The target is an XRE family transcriptional regulator from Bacillales, possibly a single domain of it.

Target sequence: MRKIRNNLKSLLESKGWEQKKLSEVTGIREATISDMCRNINKMYSRQVLEKIADALEIDDINKIIEIENG

Starting antibody Fv, numbered sequentially along each chain: VH: EVQLVESGPALVKPTQTLTLTCSFSGFSLSEKGVAISWIRQPPGKALEWLALIRPGVPKDYITYSSSLKTRLTISKDTSKSQVVLTMTNMDPVDTATYYCARTVHDPSSDSRIFDLWGRGTLVTVSS VL: QPVLTQPPSASGTPGQRVTISCSGSSSNIGKQAVSWYQQVPGTAPKLLIYGNNKRPSGVPDRFSGSKSATSASLAISGLQSEDEADYYCAANESSEADAIVFGGGTKLTVL

Predicted complex (target, then binder):
Amino acid sequence: MRKIRNNLKSLLESKGWEQKKLSEVTGIREATISDMCRNINKMYSRQVLEKIADALEIDDINKIIEIENG
Amino acid sequence: EVQLVESGPALVKPTQTLTLTCSFSGFSLSEKGVAISWIRQPPGKALEWLALIRPGVPKDYITYSSSLKTRLTISKDTSKSQVVLTMTNMDPVDTATYYCARTVHDPSSDSRIFDLWGRGTLVTVSS
Amino acid sequence: QPVLTQPPSASGTPGQRVTISCSGSSSNIGKQAVSWYQQVPGTAPKLLIYGNNKRPSGVPDRFSGSKSATSASLAISGLQSEDEADYYCAANESSEADAIVFGGGTKLTVL
């Protein structure tokens, strides 16, 4: 069965960002970022994904969210 | 024509605050992946990156050199196509040519590169 | 002290191939692409190589770059007198968000 997961934790680690820095510059609540890093969110808002993409300069959505077995 | 020009004082006394302005033309900071950096080079020595700024909402994305971050402030004025760097408590060891450079994000390698440099401005710190 | 280590000098004669090394760590070159800058004395640096091995428009194909593990190399084949310059490597530093680090520079002399 295909599952969706996000890569936010590994993206922050590879870029040397703390969750608090991402929250501060994007305005996303720290709790939302923490939940994403734990992969427990049921939903991802378009705005949250766009803010993350702008902050981390990601142009390929598959770097942020992906199908785990694909 | 695409260019960057540094301006500021040629001579600064120890302990004073240095203010440098980068005036750029032919491109916009609103273009995807575009930022402005400051880099310095003491006479006869290596390049040293100082700071980077790019637009963000609610705040601009700013990074400082960790060794100098308590002395540096970078800001932008988009309406004037300018980026301003301030550096506090200047010392003779801070004598250097100061460059501003267009910094672009290369999405294929996920890296930042300095693809366009100003001519630089020499700042001498001496009493 | 520069974060990336380069030999302070290199030399060659016209027509030869010269390489310049750049040594870093797992948090910079090990994770991030390398760029190279050429600085002719008295001028501002210019971008020579990016993305480890890509040349911007106008850079001759005798300049090439490579990366392996935590090290990178700039190669100049068919050495010419105008290649006499200082060469700097650079990379992002992933342990300090969006920070950029330079090598100490290599002075290339064409004999």

All structures and binding outcomes here are computed predictions, not measurements.

The first mutant carries VH Tyr61→Phe, at a CDR-H2 residue that rests against target Val25, Asp54 and Ala55. The binder ends up with about the same predicted binding as before. Phenylalanine keeps these contacts, suggesting that the hydroxyl adds little here. The starting design remains the template for further substitutions.

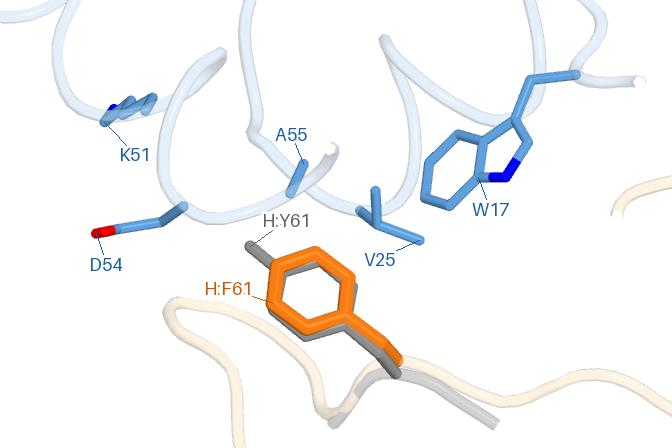
VH Tyr61→Phe near target Val25, Asp54 and Ala55, with the old side chain gray, the new one orange and target residues blue. Dashes in these pictures mark polar contacts in a single prediction; the text follows the consensus of the predictions, so the two can differ.

In VH Gly56→Leu + Arg112→Lys, the CDR-H2 glycine has no stable contact and the CDR-H3 arginine forms a salt bridge with target Glu57. Introducing the pair is predicted to raise binding greatly. Lys112 keeps the bridge, while Leu56 covers target Val25, Asp54 and Ala55, and VH Tyr61 shifts toward target Trp17 and Lys21. Added nonpolar burial is a plausible cause, although this mutant cannot separate the substitutions. It becomes the template.

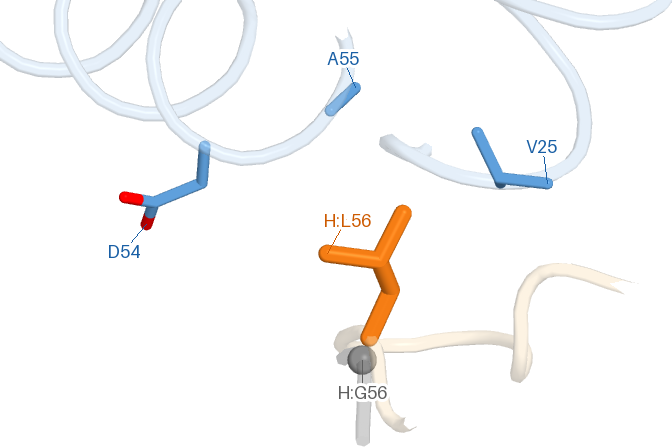
VH Gly56→Leu beside target Val25, Asp54 and Ala55.

VH Asp110→Thr replaces a CDR-H3 residue paired with target Lys15. Modelled binding is far weaker than that of the template. Threonine only grazes target Ser14 and Lys15, and the lost charge pairing is the likely reason.

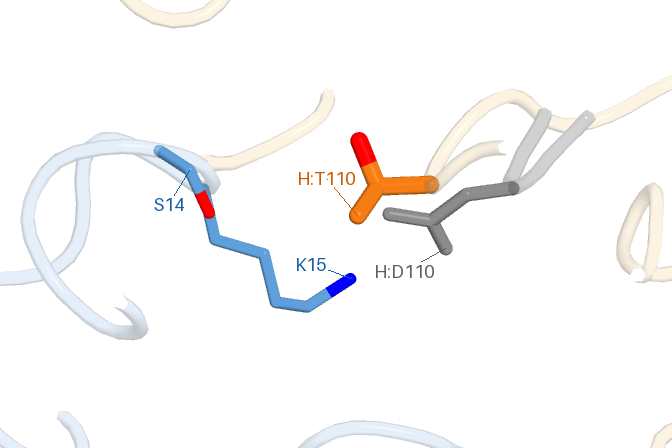
VH Asp110→Thr near target Ser14 and Lys15.

VH Lys112→Asn alters the salt-bridge partner of target Glu57. With this substitution, the complex is expected to be much less stable. No reliable binding mode emerges, presumably because asparagine lacks the charge and reach shared by lysine and arginine.

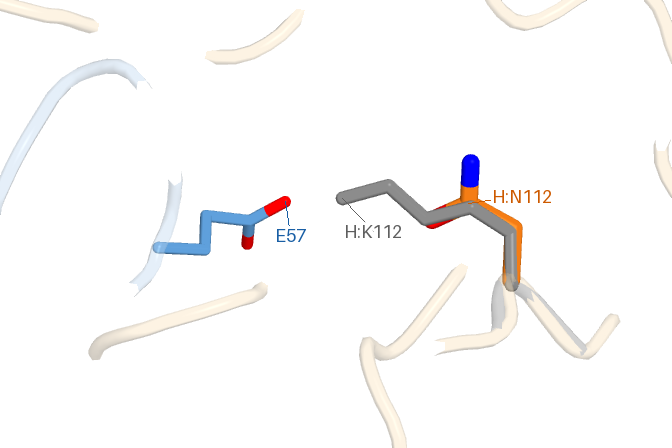
VH Lys112→Asn near target Glu57, with the mutant overlaid on the template's pose.

VH Gly33→Ala adds a methyl group in CDR-H1, where glycine lies at the edge of contact with target Glu57. The binder ends up with worse predicted binding. Alanine makes the same marginal contact, and a hydrogen bond between VH Thr63 and target Lys21 disappears. The contacts offer no clear explanation.

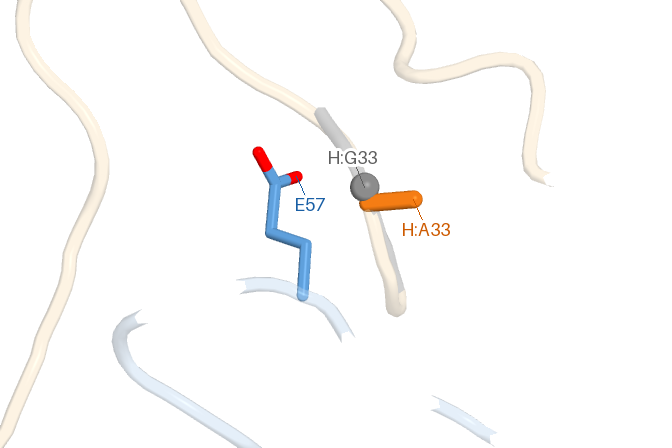
VH Gly33→Ala near target Glu57.

VH Arg54→Met + VL Ser95→Arg changes both chains. In CDR-H2, Arg54 lies against target Glu57, forms a salt bridge with it and hydrogen-bonds to the backbone of target Asp54 and Ala55, whereas Ser95 in CDR-L3 just brushes target Gly16. Introducing both is predicted to lower binding sharply. The complex cannot be modelled with confidence. Loss of the arginine's polar network is a plausible cause, but the VL substitution may contribute.

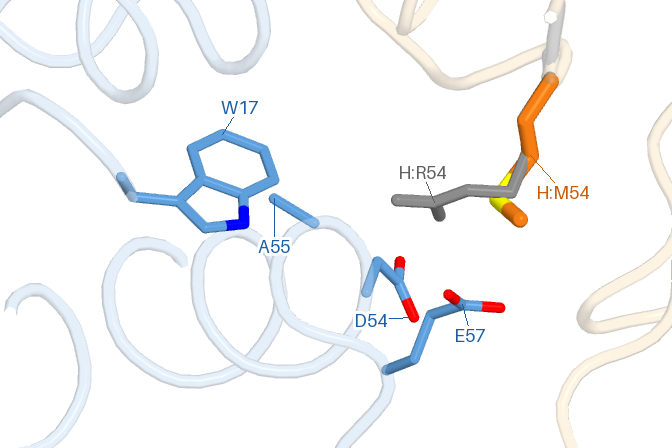
VH Arg54→Met near target Asp54, Ala55 and Glu57, with the mutant overlaid on the template's pose.

VH Leu56→Tyr enlarges the side chain covering target Val25, Asp54 and Ala55. Computed binding is much weaker than the template's. The mutant has no dependable pose, perhaps because the long, rigid ring does not fit the space that leucine occupies.

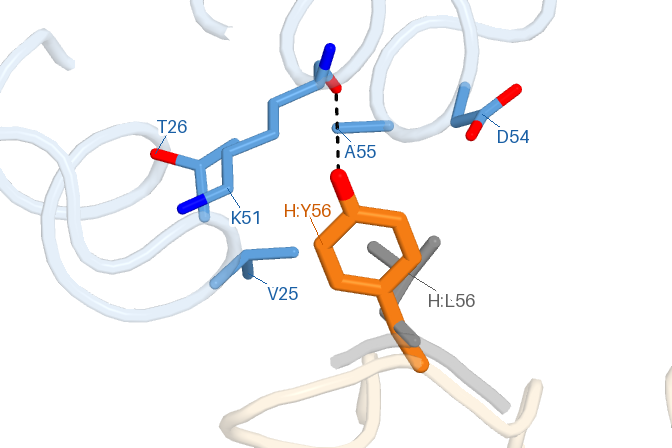
VH Leu56→Tyr near target Val25, Thr26, Lys51, Asp54 and Ala55.

VH Arg54→His changes only the arginine that engages target Asp54, Ala55 and Glu57. Assuming the binder acquires it, the modelled complex is far less stable. Its arrangement is uncertain. Histidine is shorter and mostly neutral, so it probably cannot serve both the backbone and the carboxylate.

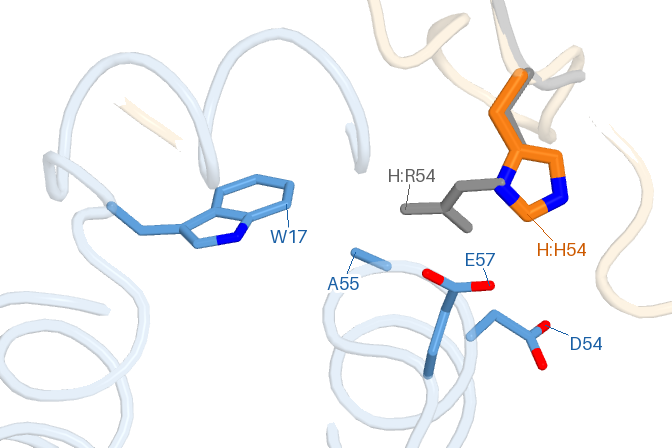
VH Arg54→His near target Asp54, Ala55 and Glu57, with the mutant overlaid on the template's pose.

VH Arg54→Phe puts a nonpolar ring in place of the same charged, hydrogen-bonding side chain. The binder ends up with much worse predicted binding. Again there is no credible pose, which suggests that bulk cannot stand in for the polar interactions.

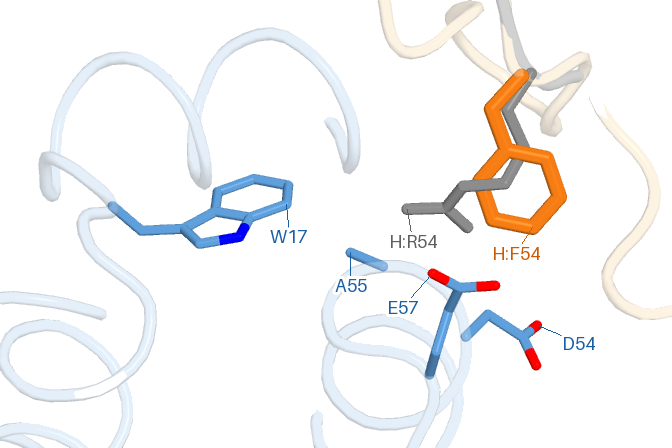
VH Arg54→Phe near target Asp54, Ala55 and Glu57, with the mutant overlaid on the template's pose.

VH Lys59→Ala trims a CDR-H2 residue that lies along target Glu24 and forms a salt bridge with it. Introducing alanine is predicted to leave binding essentially intact. It retains only faint contact with target Glu24 and Val25, so this bridge appears dispensable, possibly because water competes for both charges. The template keeps lysine.

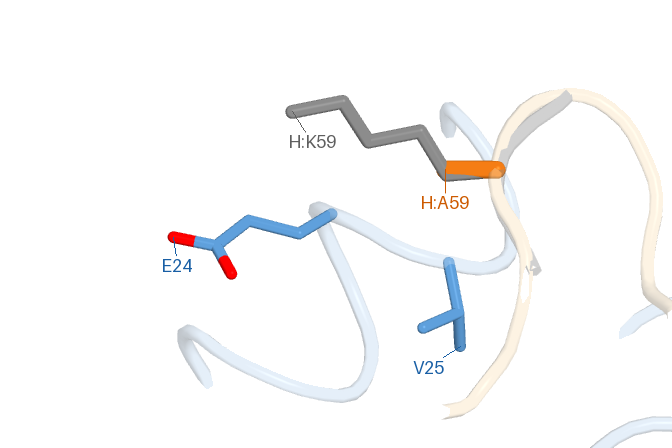
VH Lys59→Ala near target Glu24 and Val25.

VL Ala97→Glu affects a CDR-L3 residue that touches target Trp17 and shares a backbone hydrogen bond with target Gly16. Expected binding is on par with the template's. Glutamate makes no lasting contact, but VL Ser94 and Ser95 gain hydrogen bonds to the backbone of target Ser14 and Lys15, respectively, which may compensate. The substitution is not carried forward.

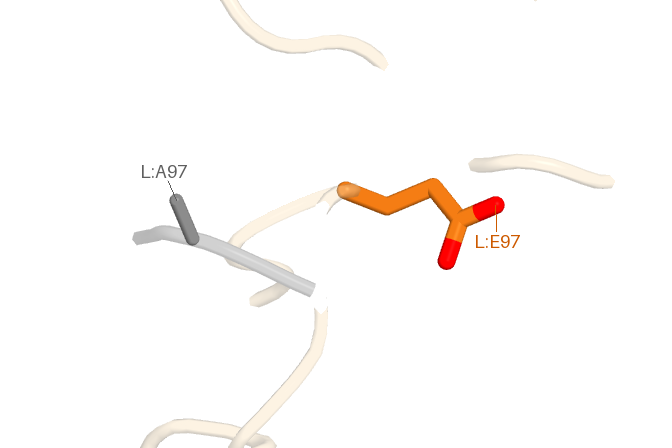
VL Ala97→Glu, with the template overlaid on the mutant's pose and no target residue close enough to be drawn.

VH Pro58→Ser replaces a CDR-H2 proline seated against target Thr26 and Gly27. With serine, the complex is predicted to be less stable. Ser58 contacts target Val25 and Thr26 and gains a backbone hydrogen bond to Val25, but the bonds from VH Ile62 to target Lys21 and from VL Ala97 to target Gly16 are lost. Proline may hold the loop in a shape that suits the wider interface.

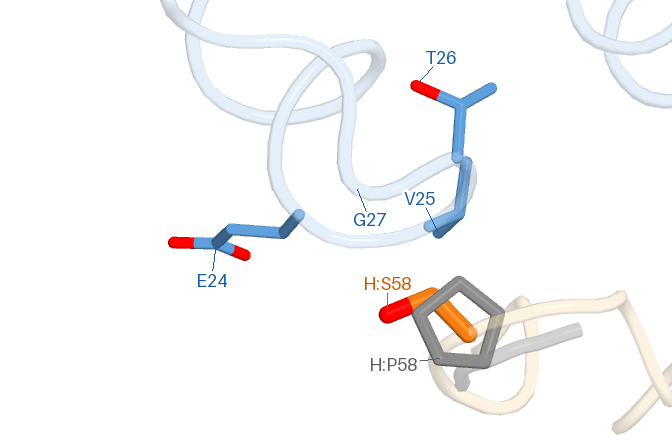
VH Pro58→Ser near target Val25, Thr26 and Gly27.

VH Arg54→Lys retains a positive charge at the position engaging target Glu57 and the backbone of target Asp54 and Ala55. The binder ends up with far worse predicted binding. No trustworthy pose is found, so charge alone seems insufficient. Every replacement tried here lacks the broad guanidinium group, which can donate hydrogen bonds in several directions at once.

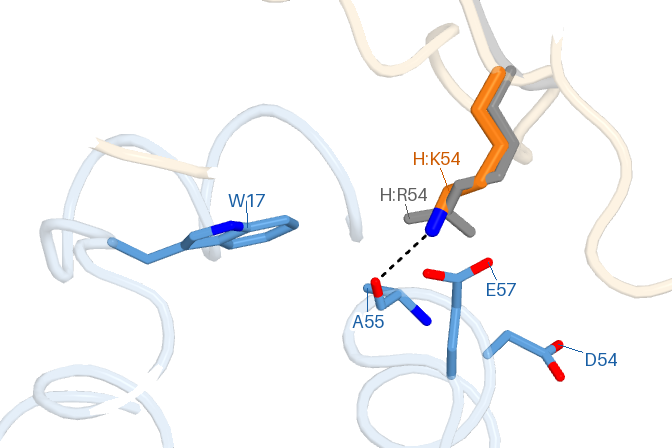
VH Arg54→Lys near target Asp54, Ala55 and Glu57.

VH Tyr61→Phe returns in the current template, where the tyrosine lies against target Trp17 and Lys21. Introducing it is predicted to raise binding. Phenylalanine keeps both contacts, although hydrogen bonds from VH Arg54 to target Asp54 and from VH Thr63 to target Lys21 are lost. A wholly nonpolar ring may better suit the indole and the lysine's aliphatic stem, and this change of neighbors could explain why the same substitution was neutral earlier. This mutant becomes the template.

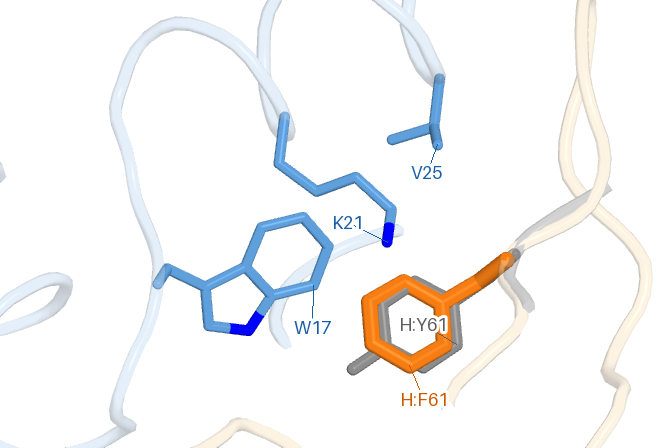
VH Tyr61→Phe near target Trp17, Lys21 and Val25.

VH Gly33→Gln places a long polar side chain where glycine skims target Glu57. Modelled binding is weaker than that of the template. Glutamine does form a hydrogen bond to target Asp59, so the contacts do not account for the decline. Since alanine also fares worse, the loop may need glycine's small size or backbone freedom.

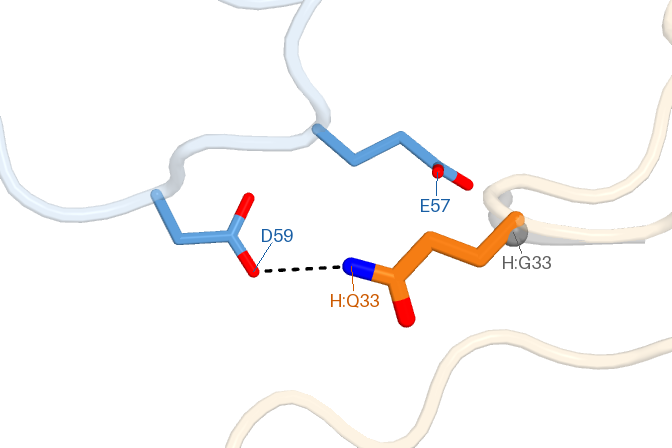
VH Gly33→Gln near target Glu57 and Asp59.

VH Leu56→Gly removes the side chain covering target Val25, Asp54 and Ala55. With glycine restored, the complex is expected to be much less stable. Position 56 no longer holds any contact, and VH Phe61 moves from target Trp17 toward Val25. This supports a major role for leucine in the earlier double mutant, probably by filling the patch and keeping the neighboring ring in place.

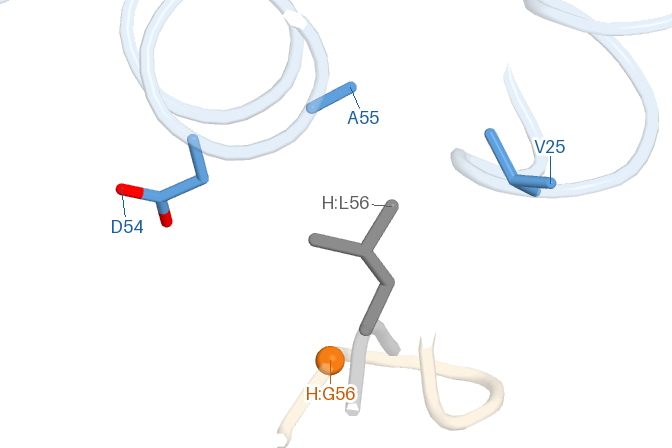
VH Leu56→Gly near target Val25, Asp54 and Ala55.

VL Glu96→Gln neutralizes a CDR-L3 residue in slight contact with target Lys15 and Gly16. The binder ends up with better predicted binding. Glutamine's contacts are equally slight and do not explain the gain, though less negative charge on an acidic loop might help near target Glu57. This mutant becomes the template.

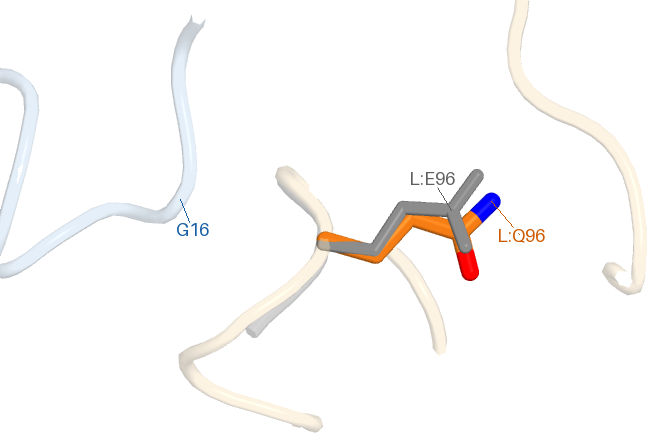
VL Glu96→Gln near target Gly16.

The best design overall carries VH Gly56→Leu + Tyr61→Phe + Arg112→Lys and VL Glu96→Gln. Its interface is modelled with confidence, and its predicted binding is far better than that of the starting design.

Final sequence: VH: EVQLVESGPALVKPTQTLTLTCSFSGFSLSEKGVAISWIRQPPGKALEWLALIRPLVPKDFITYSSSLKTRLTISKDTSKSQVVLTMTNMDPVDTATYYCARTVHDPSSDSKIFDLWGRGTLVTVSS VL: QPVLTQPPSASGTPGQRVTISCSGSSSNIGKQAVSWYQQVPGTAPKLLIYGNNKRPSGVPDRFSGSKSATSASLAISGLQSEDEADYYCAANESSQADAIVFGGGTKLTVL

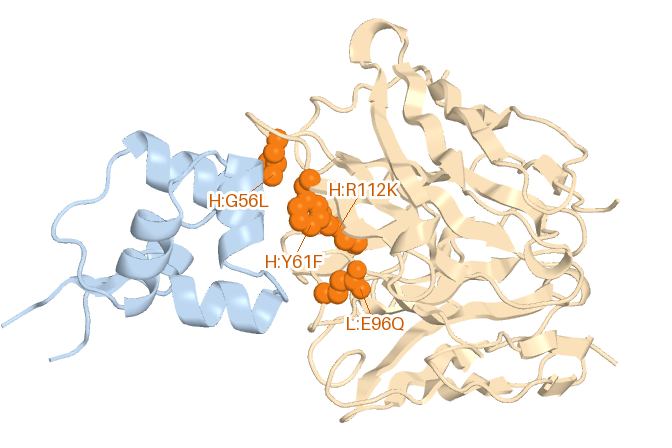
The final complex, with the target pale blue, the binder pale orange and side chains that differ from the start shown as orange spheres.

The predictions favor a binder that meets target Glu57 with long, positive side chains: arginine specifically at VH 54, where it also bonds to the backbone of target Ala55, and lysine or arginine at VH 112. Target Lys15 calls for an acidic partner, supplied by VH Asp110. Among the residues tried, leucine at VH 56 best suits the patch at target Val25, Asp54 and Ala55, and phenylalanine at VH 61 then suits target Trp17 and Lys21. The predictions also favor VH Pro58 against target Thr26 and Gly27, glycine at VH 33 and neutral glutamine at VL 96, while VH 59 and VL 97 tolerate the substitutions tried. They disfavor removing the charge pairs at target Glu57 or Lys15, leaving VH 56 without a side chain or giving it a tyrosine, and replacing the loop residues VH Gly33 or Pro58, even where the replacement adds a hydrogen bond.